# A nanobody against a clostridial DUF1659 protein

The target is a DUF1659 domain-containing protein from Clostridia.

Target sequence: MPVNAIPLTSAMEIVVRAGTDANGNPILSTRTYRSVKTTAADEDVLAVGQALAGLQANPVDSIRRVNEVVLEPAV

Starting nanobody, numbered sequentially along the chain as the target is: QVQLQESGGGSVQPGGSLTLSCAASGYTSGIKATGWFRQAPGKENEGVAAIITRDGDATYADSVKGRFTISRDNAKDTVYLRMNSLKPEDTAIYYCASVARDERLGKLIKYWGQGTQVTVSS

The predicted pose of the binder on its target:
């Protein structure tokens, strides 16, 4: 049975290294931005994430995109 | 080489409004996105809002959605942050940032200004 994946939402996450624990493992902190258009190009989302990331005191570990879809039967 | 100049900060009472401006100069043709982040005493930096140069799409932090509006005047290379319904927790230094592609390095480079103080208190 064919299935459509209909875009519902898109979110961006900025993950930064907020420090190091006593064992030398990185401590990560994540901020989530939920007002990303589903049609925005990944290149533009990356630039947005870098613009939002703030000062360089906490280096960015990654900028991530999370997409949500509705699954429904194709007609 | 992009230079950014913020303006429009100040003091307002809770519920008040301010509009911040971020004027870009220099080699602005490579700017992909411009946004605002803020630094409050004793807190981590928080990204507030950003706008995509190509199509004007905006992204907001949940804490400001519905209250703040980011826009861009392409003719003036200026980005605005209209802040309505201001709360004491919005008190911070607000920094404008732009991200531009550097063709020689093949990477995105971030620029930011000196910051403008916004104080919301009764």
């Amino acid at each position: 049975m064919p299935v459509n994946a209909i875009p519902l939402t898109s979110a961006m996450e900025i993950v930064v290294r907020a420090g190091t624990d006593a064992n030398g493992n990185p401590i990560l902190s994540t901020r989530t931005y939920r007002s990303v258009k589903t049609t925005a190009a990944d290149e533009d989302v990356l630039a947005v994430g870098q613009a939002l990331a703030g000062l360089q005191a906490n280096p960015v570990d990654s900028i991530r995109r999370v997409n949500e879809v509705v699954l429904e039967p194709a007609v | 080489q992009v230079q950014l100049q913020e303006s429009g900060g100040g003091s307002v009472q809770p519920g008040g409004s301010l509009t911040l401006s971020c004027a870009a100069s220099g080699y602005t043709s490579g700017i992909k996105a411009t946004g605002w982040f803020r630094q409050a005493p004793g807190k981590e930096n928080e990204g507030v809002a950003a706008i995509i140069t190509r199509d004007g799409d905006a992204t907001y932090a949940d804490s400001v959605k519905g209250r703040f509006t980011i826009s861009r005047d392409n003719a003036k290379d200026t980005v605005y942050l209209r802040m309505n319904s201001l709360k004491p927790e919005d008190t911070a230094i607000y920094y404008c940032a732009s991200v531009a592609r550097d063709e020689r390095l093949g990477k995105l480079i971030k620029y930011w200004g000196q910051g403008t103080q916004v104080t919301v208190s009764s």

All structures and binding effects described here are predicted by computation, and none is measured in a laboratory.

## CDR3 and CDR1 along the target's helix

Round 1 makes the change K110V in the binder's CDR3, and it is predicted to be severely damaging. Lys110 lies against target Gln50 and hydrogen-bonds to the backbone of Gln50 and Gly54, where the helix ends. The valine variant cannot be placed reliably on the target. Valine is short and has no side-chain donor, so it probably leaves those backbone carbonyls without a partner.

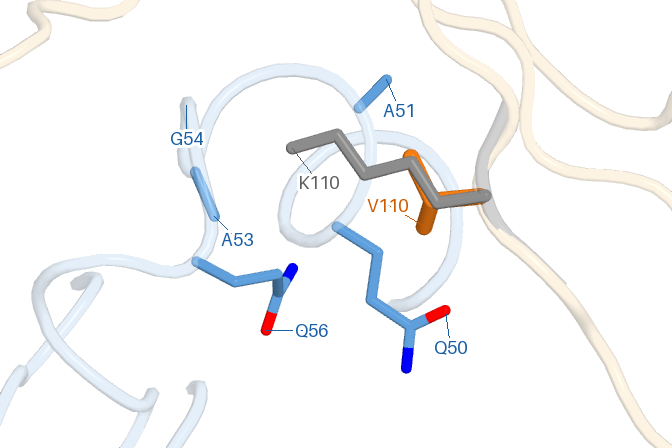
K110V, overlaid on the earlier pose near target Gln50 and Gly54, with the old side chain gray, the new one orange and target residues blue. The close-ups each come from a single predicted structure, whose polar contacts are dashed; the description keeps to bonds found in a majority of the models.

Round 2 pairs G35I in CDR1 with A97T in CDR3, and the variant comes out far behind in the prediction. Binder Gly35 and Ala97 each only graze target Ala51, and after the changes no dependable binding mode emerges. Both replacements add a branched side chain where the helix may already be too close to admit one, though either could be responsible.

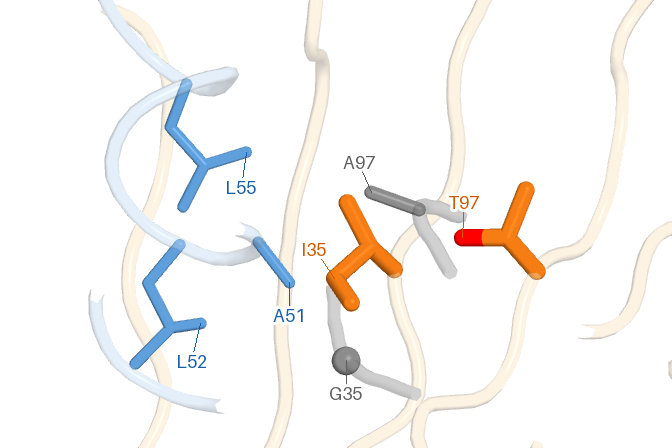
G35I and A97T beside target Ala51, Leu52 and Leu55.

With A58K in CDR2 and L108E in CDR3, round 3 gives a much poorer predicted binder. Binder Ala58 has only a glancing contact with target Ser35, whereas Leu108 rests on target Leu46, Ala47 and Gln50. The variant's position is uncertain. Putting a carboxylate on that largely nonpolar patch is a plausible cost, but the lysine's share is unknown.

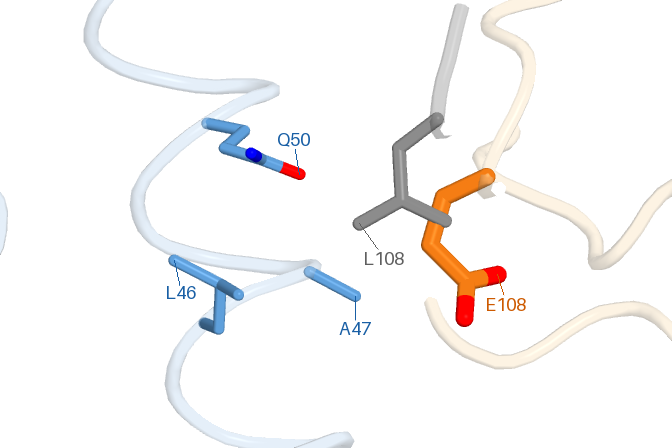
L108E next to target Leu46, Ala47 and Gln50.

Round 4 combines K32R in CDR1 with K110R in CDR3, and the pair is predicted to be advantageous. Binder Lys32 forms a salt bridge with target Glu43. Arg32 keeps it, lies against that glutamate and also pairs with target Asp44. Arg110 preserves the hydrogen bonds to the backbone of target Gln50 and Gly54, although it gives up the packing against Gln50. Binder Ala97 also settles onto target Ala51.

Arginine's broad guanidinium group can serve neighbouring acceptors at once, which suits both the adjacent acids and the helix end. Neither change is tested alone, so the credit belongs to the pair. Both are carried forward in the new running best.

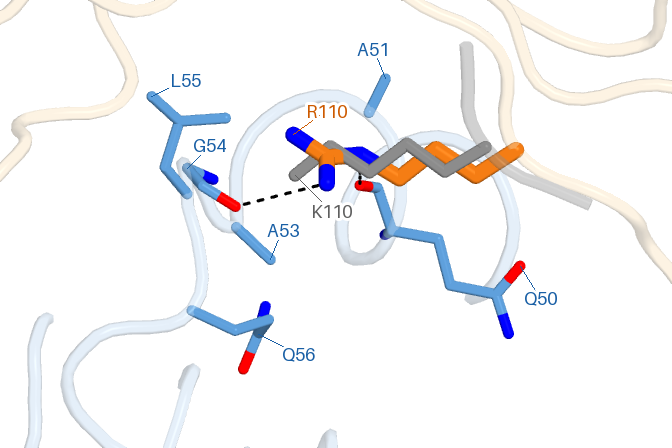
K110R among target Gln50, Ala53, Gly54 and Leu55.

## The binder's alanines and the middle of the helix

In round 5, A97Y and R101L, both in CDR3, leave the design far inferior to the running best by the score. Binder Ala97 sits against target Ala51, and Arg101 forms a salt bridge with target Glu43. No convincing complex is found for the variant. A tyrosine ring may not fit the alanine's space, and leucine cannot pair with an acid, so each change offers a possible explanation.

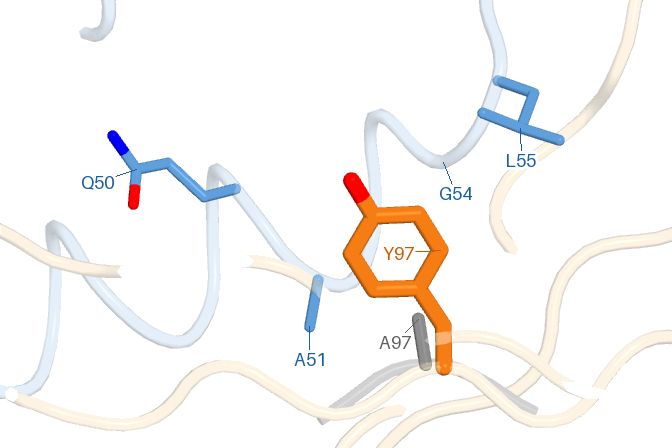
A97Y near target Gln50, Ala51, Gly54 and Leu55.

Round 6 tests A50M alone, and this CDR2 variant is expected to be a much weaker binder. The methyl group of binder Ala50 nestles against target Val48 and Leu52, while the methionine version has no well-defined pose. Methionine is nonpolar and flexible, so the likely obstacle is its size. A hydrophobic site can already be full with only an alanine in it.

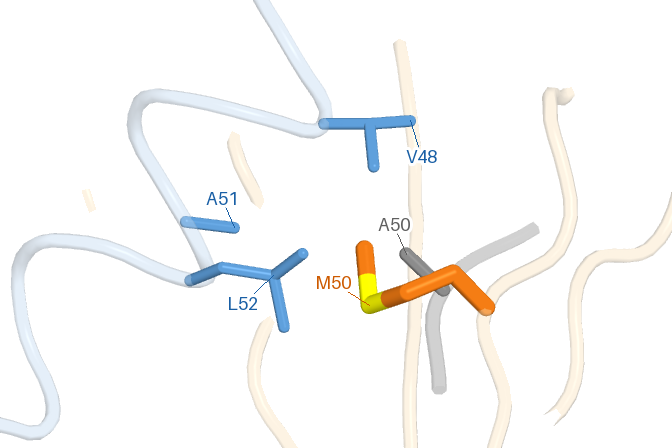
A50M facing target Val48, Ala51 and Leu52.

The CDR1 changes A33V and G35Q, made together in round 7, fall far behind in the prediction. Binder Ala33 contacts target Ala47 and Val48, and Gly35 just reaches target Ala51. The model cannot settle on an arrangement for the variant. Position 35 has now been enlarged with both a nonpolar and a polar residue, which is consistent with crowding, but each time a second change clouds the reading.

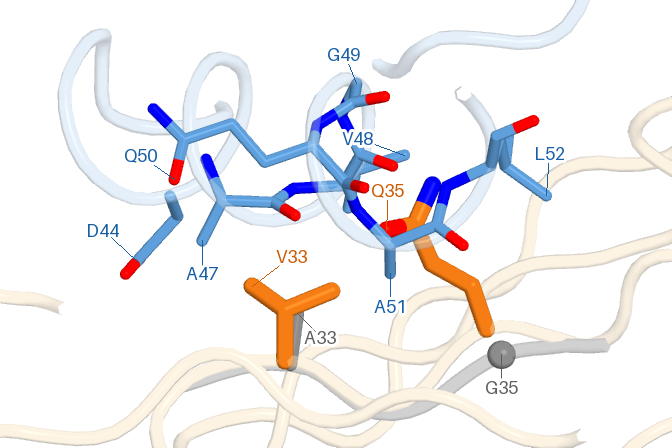
A33V and G35Q, overlaid on the earlier pose near target Ala47, Val48 and Ala51.

## CDR2, CDR1 and the surface around target Asp44

Round 8 introduces A58S in CDR2, which is predicted to be tolerated, with essentially no gain or loss. Serine brushes target Ser35 as lightly as alanine does, and the differences lie elsewhere. Binder Asp57 trades its salt bridge with target Lys37 for a hydrogen bond to that residue's backbone. Binder Thr59 leaves target Val48 and bonds to the backbone of target Arg34, and binder Glu44 gains a hydrogen bond to target Asn58. These shifts apparently balance, and the running best keeps Ala58.

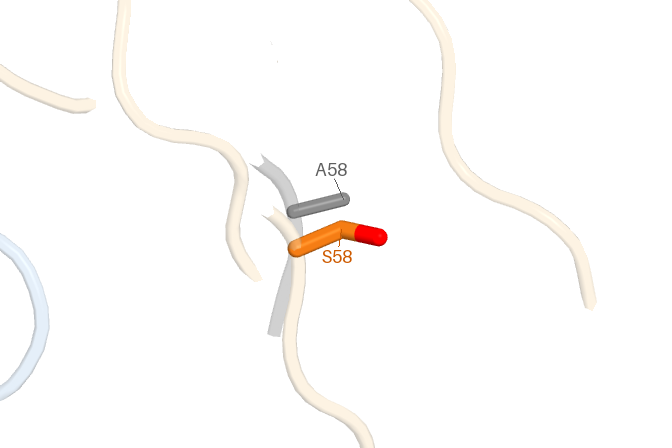
A58S, with no target residue close enough to be drawn.

Round 9 brings I52Y and T59D into CDR2, a combination predicted to be highly damaging. Binder Ile52 lies on target Asp44 and Val48, and Thr59 on target Tyr33 and Val48, so together they cover the valine. The variant yields no trustworthy pose. A bulky ring and a charged group both seem ill suited to this close, mostly nonpolar fit, and their effects cannot be separated.

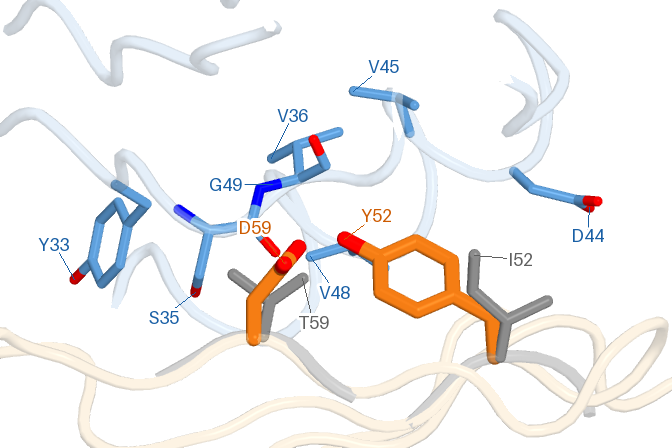
T59D and I52Y, overlaid on the earlier pose around target Tyr33, Val36, Asp44 and Val48.

A33R in CDR1 and R54K in CDR2 make the round 10 variant a far poorer predicted binder. Before the changes, binder Ala33 meets target Ala47 and Val48, and Arg54 forms a salt bridge with target Asp44. Afterwards the placement is too doubtful to read contacts from. Lysine retains the charge at position 54, if with less reach, so a long, charged arginine in the alanine's niche is the more obvious suspect, though an unproven one.

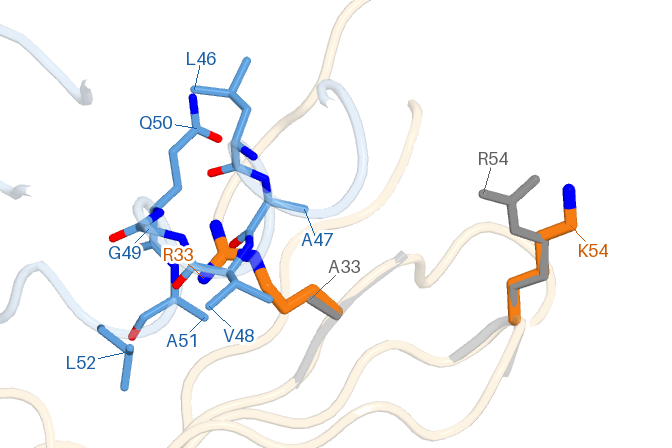
A33R and R54K, overlaid on the earlier pose near target Ala47, Val48 and Ala51.

## The start of the helix and the Lys37 loop

Round 11 makes only L108I in CDR3, and the result is far inferior by the score. The fit of binder Leu108 against target Leu46, Ala47 and Gln50 gives way to a complex that cannot be modelled with confidence. Isoleucine matches leucine in size and nonpolar character but branches nearer the backbone. Shape may therefore matter here, although the contacts do not explain so large a drop.

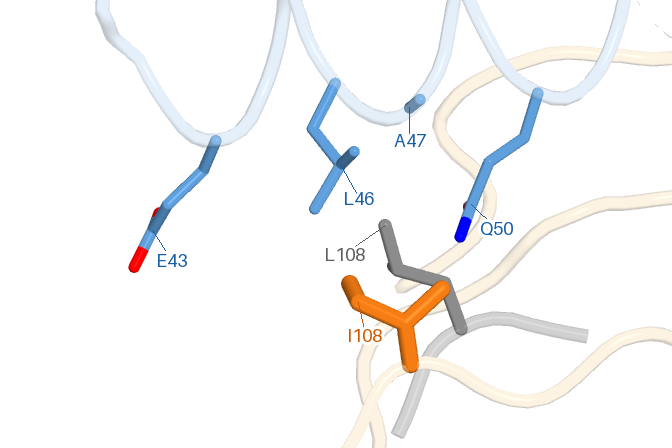
L108I beside target Glu43, Leu46, Ala47 and Gln50.

R32S in CDR1, the sole change of round 12, is expected to give a much weaker binder. Binder Arg32 leans on target Glu43 and forms salt bridges with both Glu43 and Asp44. With serine, no reliable pose remains. Serine has neither the length nor the charge to engage these acids. Since the starting lysine also supports a defined complex, a long, positive side chain appears to be the basic requirement.

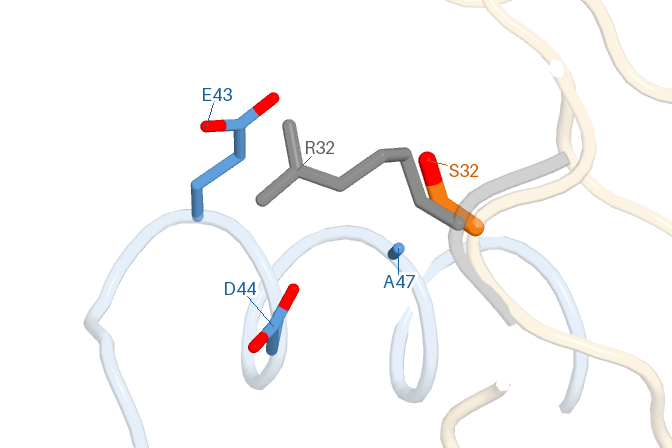
R32S opposite target Glu43, Asp44 and Ala47.

Round 13 joins D57L in CDR2 to L108F in CDR3, and the design ends up far behind in the prediction. Binder Asp57 lies against target Lys37 and pairs with its charge, while Leu108 covers target Leu46, Ala47 and Gln50. How the variant would sit is unresolved. Leucine at 57 cannot make the salt bridge, and phenylalanine at 108 is larger and flatter than the residue it replaces. Either could account for the loss.

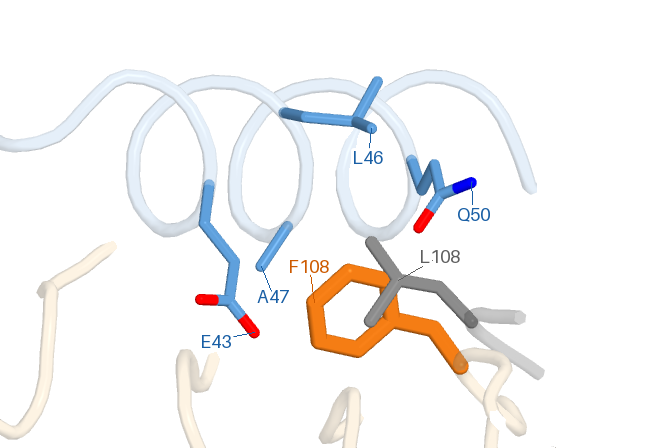
L108F against target Glu43, Leu46, Ala47 and Gln50.

In round 14, D57S on its own is predicted to be strongly damaging. Binder Ser57 still touches target Lys37, but the salt bridge is gone, and binder Thr59 loses contact with target Val48. The same contacts disappear in round 8 at no net cost, so they cannot be the whole explanation. There, however, the aspartate remains and new hydrogen bonds form. The comparison suggests that this loop needs a polar anchor, which serine does not supply.

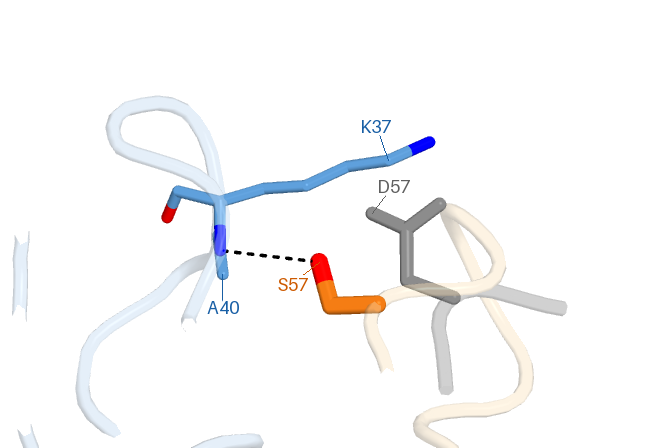
D57S near target Lys37 and Ala40.

## Target Val48 and its neighbours

Round 15 applies I52K and T59I in CDR2, producing a poorer predicted binder. Binder Lys52 stays against target Asp44 without forming a salt bridge, and drops the isoleucine's contact with target Val48. Binder Ile59 keeps target Tyr33 and reaches Val36, but it too leaves Val48. Elsewhere, binder Ala50 comes off Val48, and Arg32 no longer lies against target Glu43. Uncovering Val48 is a likely cause of the decline, though it cannot be assigned to one change.

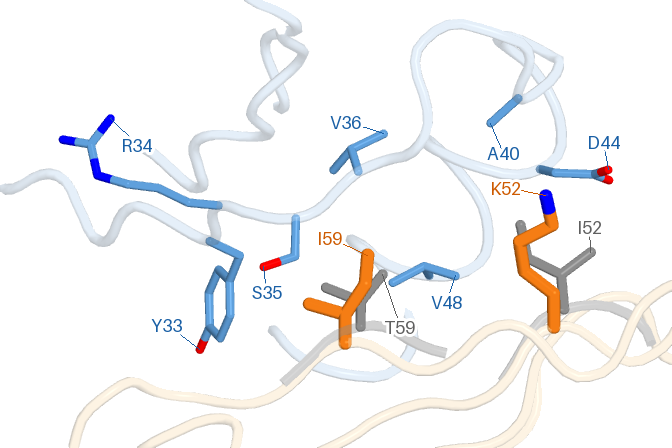
T59I and I52K around target Tyr33, Val36, Asp44 and Val48.

Round 16 isolates A33Y in CDR1, and it proves greatly inferior by the score. The close contact of binder Ala33 with target Ala47 and Val48 is replaced by no credible binding mode. This single change shows that altering position 33 is enough to upset the modelled complex. Together with the paired valine and arginine variants, it suggests that there is little room beyond a methyl group.

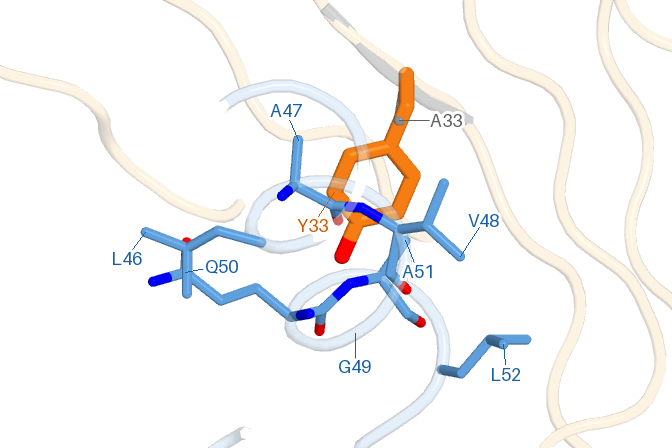
A33Y, overlaid on the earlier pose near target Ala47, Val48 and Ala51.

The CDR2 change T59V, in round 17, is expected to give a stronger binder. Binder Val59 keeps the threonine's contacts with target Tyr33 and Val48 and adds target Val36. Valine has nearly the same shape as threonine, with a methyl group in place of the hydroxyl, so it probably suits this nonpolar cluster without displacing anything. The larger isoleucine of round 15 also reaches Val36, but in that double variant it loses Val48. T59V is carried forward into the running best.

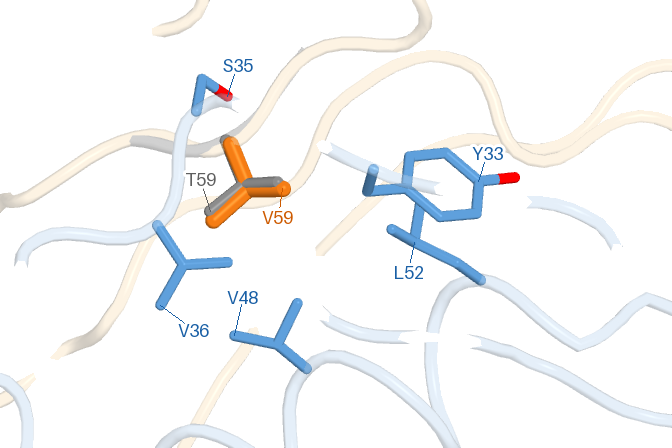
T59V among target Tyr33, Val36, Val48 and Leu52.

Round 18 makes the reverse exchange in CDR3, V99T, which comes out level with the running best in the prediction. Binder Val99 rests on target Ala47, Gln50 and Ala51. Thr99 retains the packing on Ala47 and Gln50, loses it on Ala51, and hydrogen-bonds to the backbone of Ala47 and Ala51. The hydroxyl finds partners here, which may offset the lost nonpolar contact. Val99 stays in place.

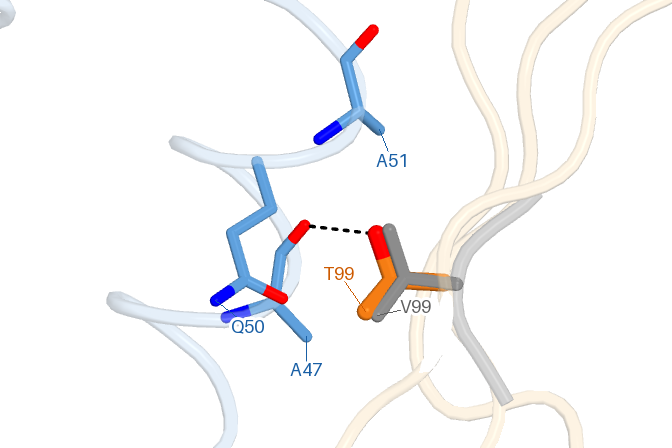
V99T beside target Ala47, Gln50 and Ala51.

Round 19 combines R54W and D57E in CDR2, and the variant is a far poorer predicted binder. Binder Arg54 pairs with target Asp44 and binder Asp57 with target Lys37, whereas the variant has no dependable placement. Tryptophan removes a positive charge and adds bulk, while glutamate keeps its negative charge but holds it farther out. Either might disturb these neighbouring salt bridges.

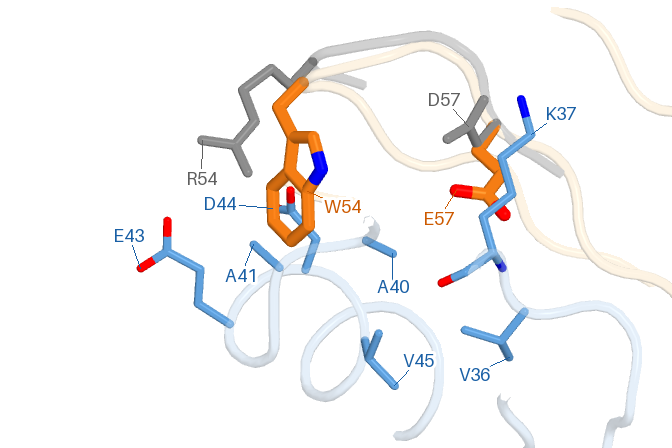
R54W and D57E, overlaid on the earlier pose near target Lys37, Glu43 and Asp44.

## The interface as a whole

The best design overall is that of round 17, carrying K32R, T59V and K110R. It is a far better predicted binder than the starting nanobody, although its modelled interface is only moderately certain.

Final sequence: QVQLQESGGGSVQPGGSLTLSCAASGYTSGIRATGWFRQAPGKENEGVAAIITRDGDAVYADSVKGRFTISRDNAKDTVYLRMNSLKPEDTAIYYCASVARDERLGKLIRYWGQGTQVTVSS

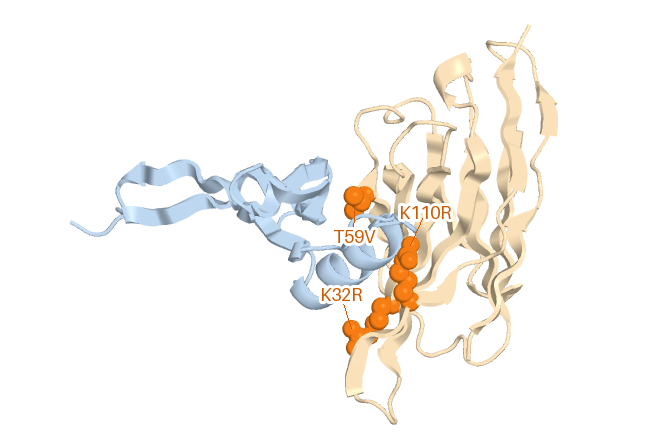
The final complex, with the target pale blue, the binder pale orange and the side chains that differ from the start as orange spheres.

The predictions favor a close nonpolar fit along the target's helix, with charged residues at its ends. Against target Ala47, Val48, Ala51 and Leu52, they favor alanine at binder positions 33 and 50. Gly35, Ile52 and Ala97 also look worth keeping, though that evidence comes only from paired changes. Position 59 does best with valine, which spans target Tyr33, Val36 and Val48. Position 108 prefers leucine even to isoleucine, while position 99 accepts valine or threonine and position 58 alanine or serine.

Around this core, the predictions favor long, positive side chains at binder positions 32 and 110, facing target Glu43 and Asp44 and the backbone of Gln50 and Gly54 respectively. Arginine at both is the best combination tried. They also support keeping binder Asp57 beside target Lys37 and, less directly, Arg54 beside target Asp44.

The binder's framework contributes as well, although no round tests it. Phe37, Asn45 and Trp112 cover target Leu55. Asn45, Gly47 and Tyr60 make backbone hydrogen bonds to target Arg31, Tyr33 and Ser35, and binder Glu44 and Asp62 pair with target Arg31 and Arg34.

What the predictions disfavor is enlarging the small residues that face the helix, putting charges into the nonpolar core, and replacing the charged anchors with short, neutral side chains.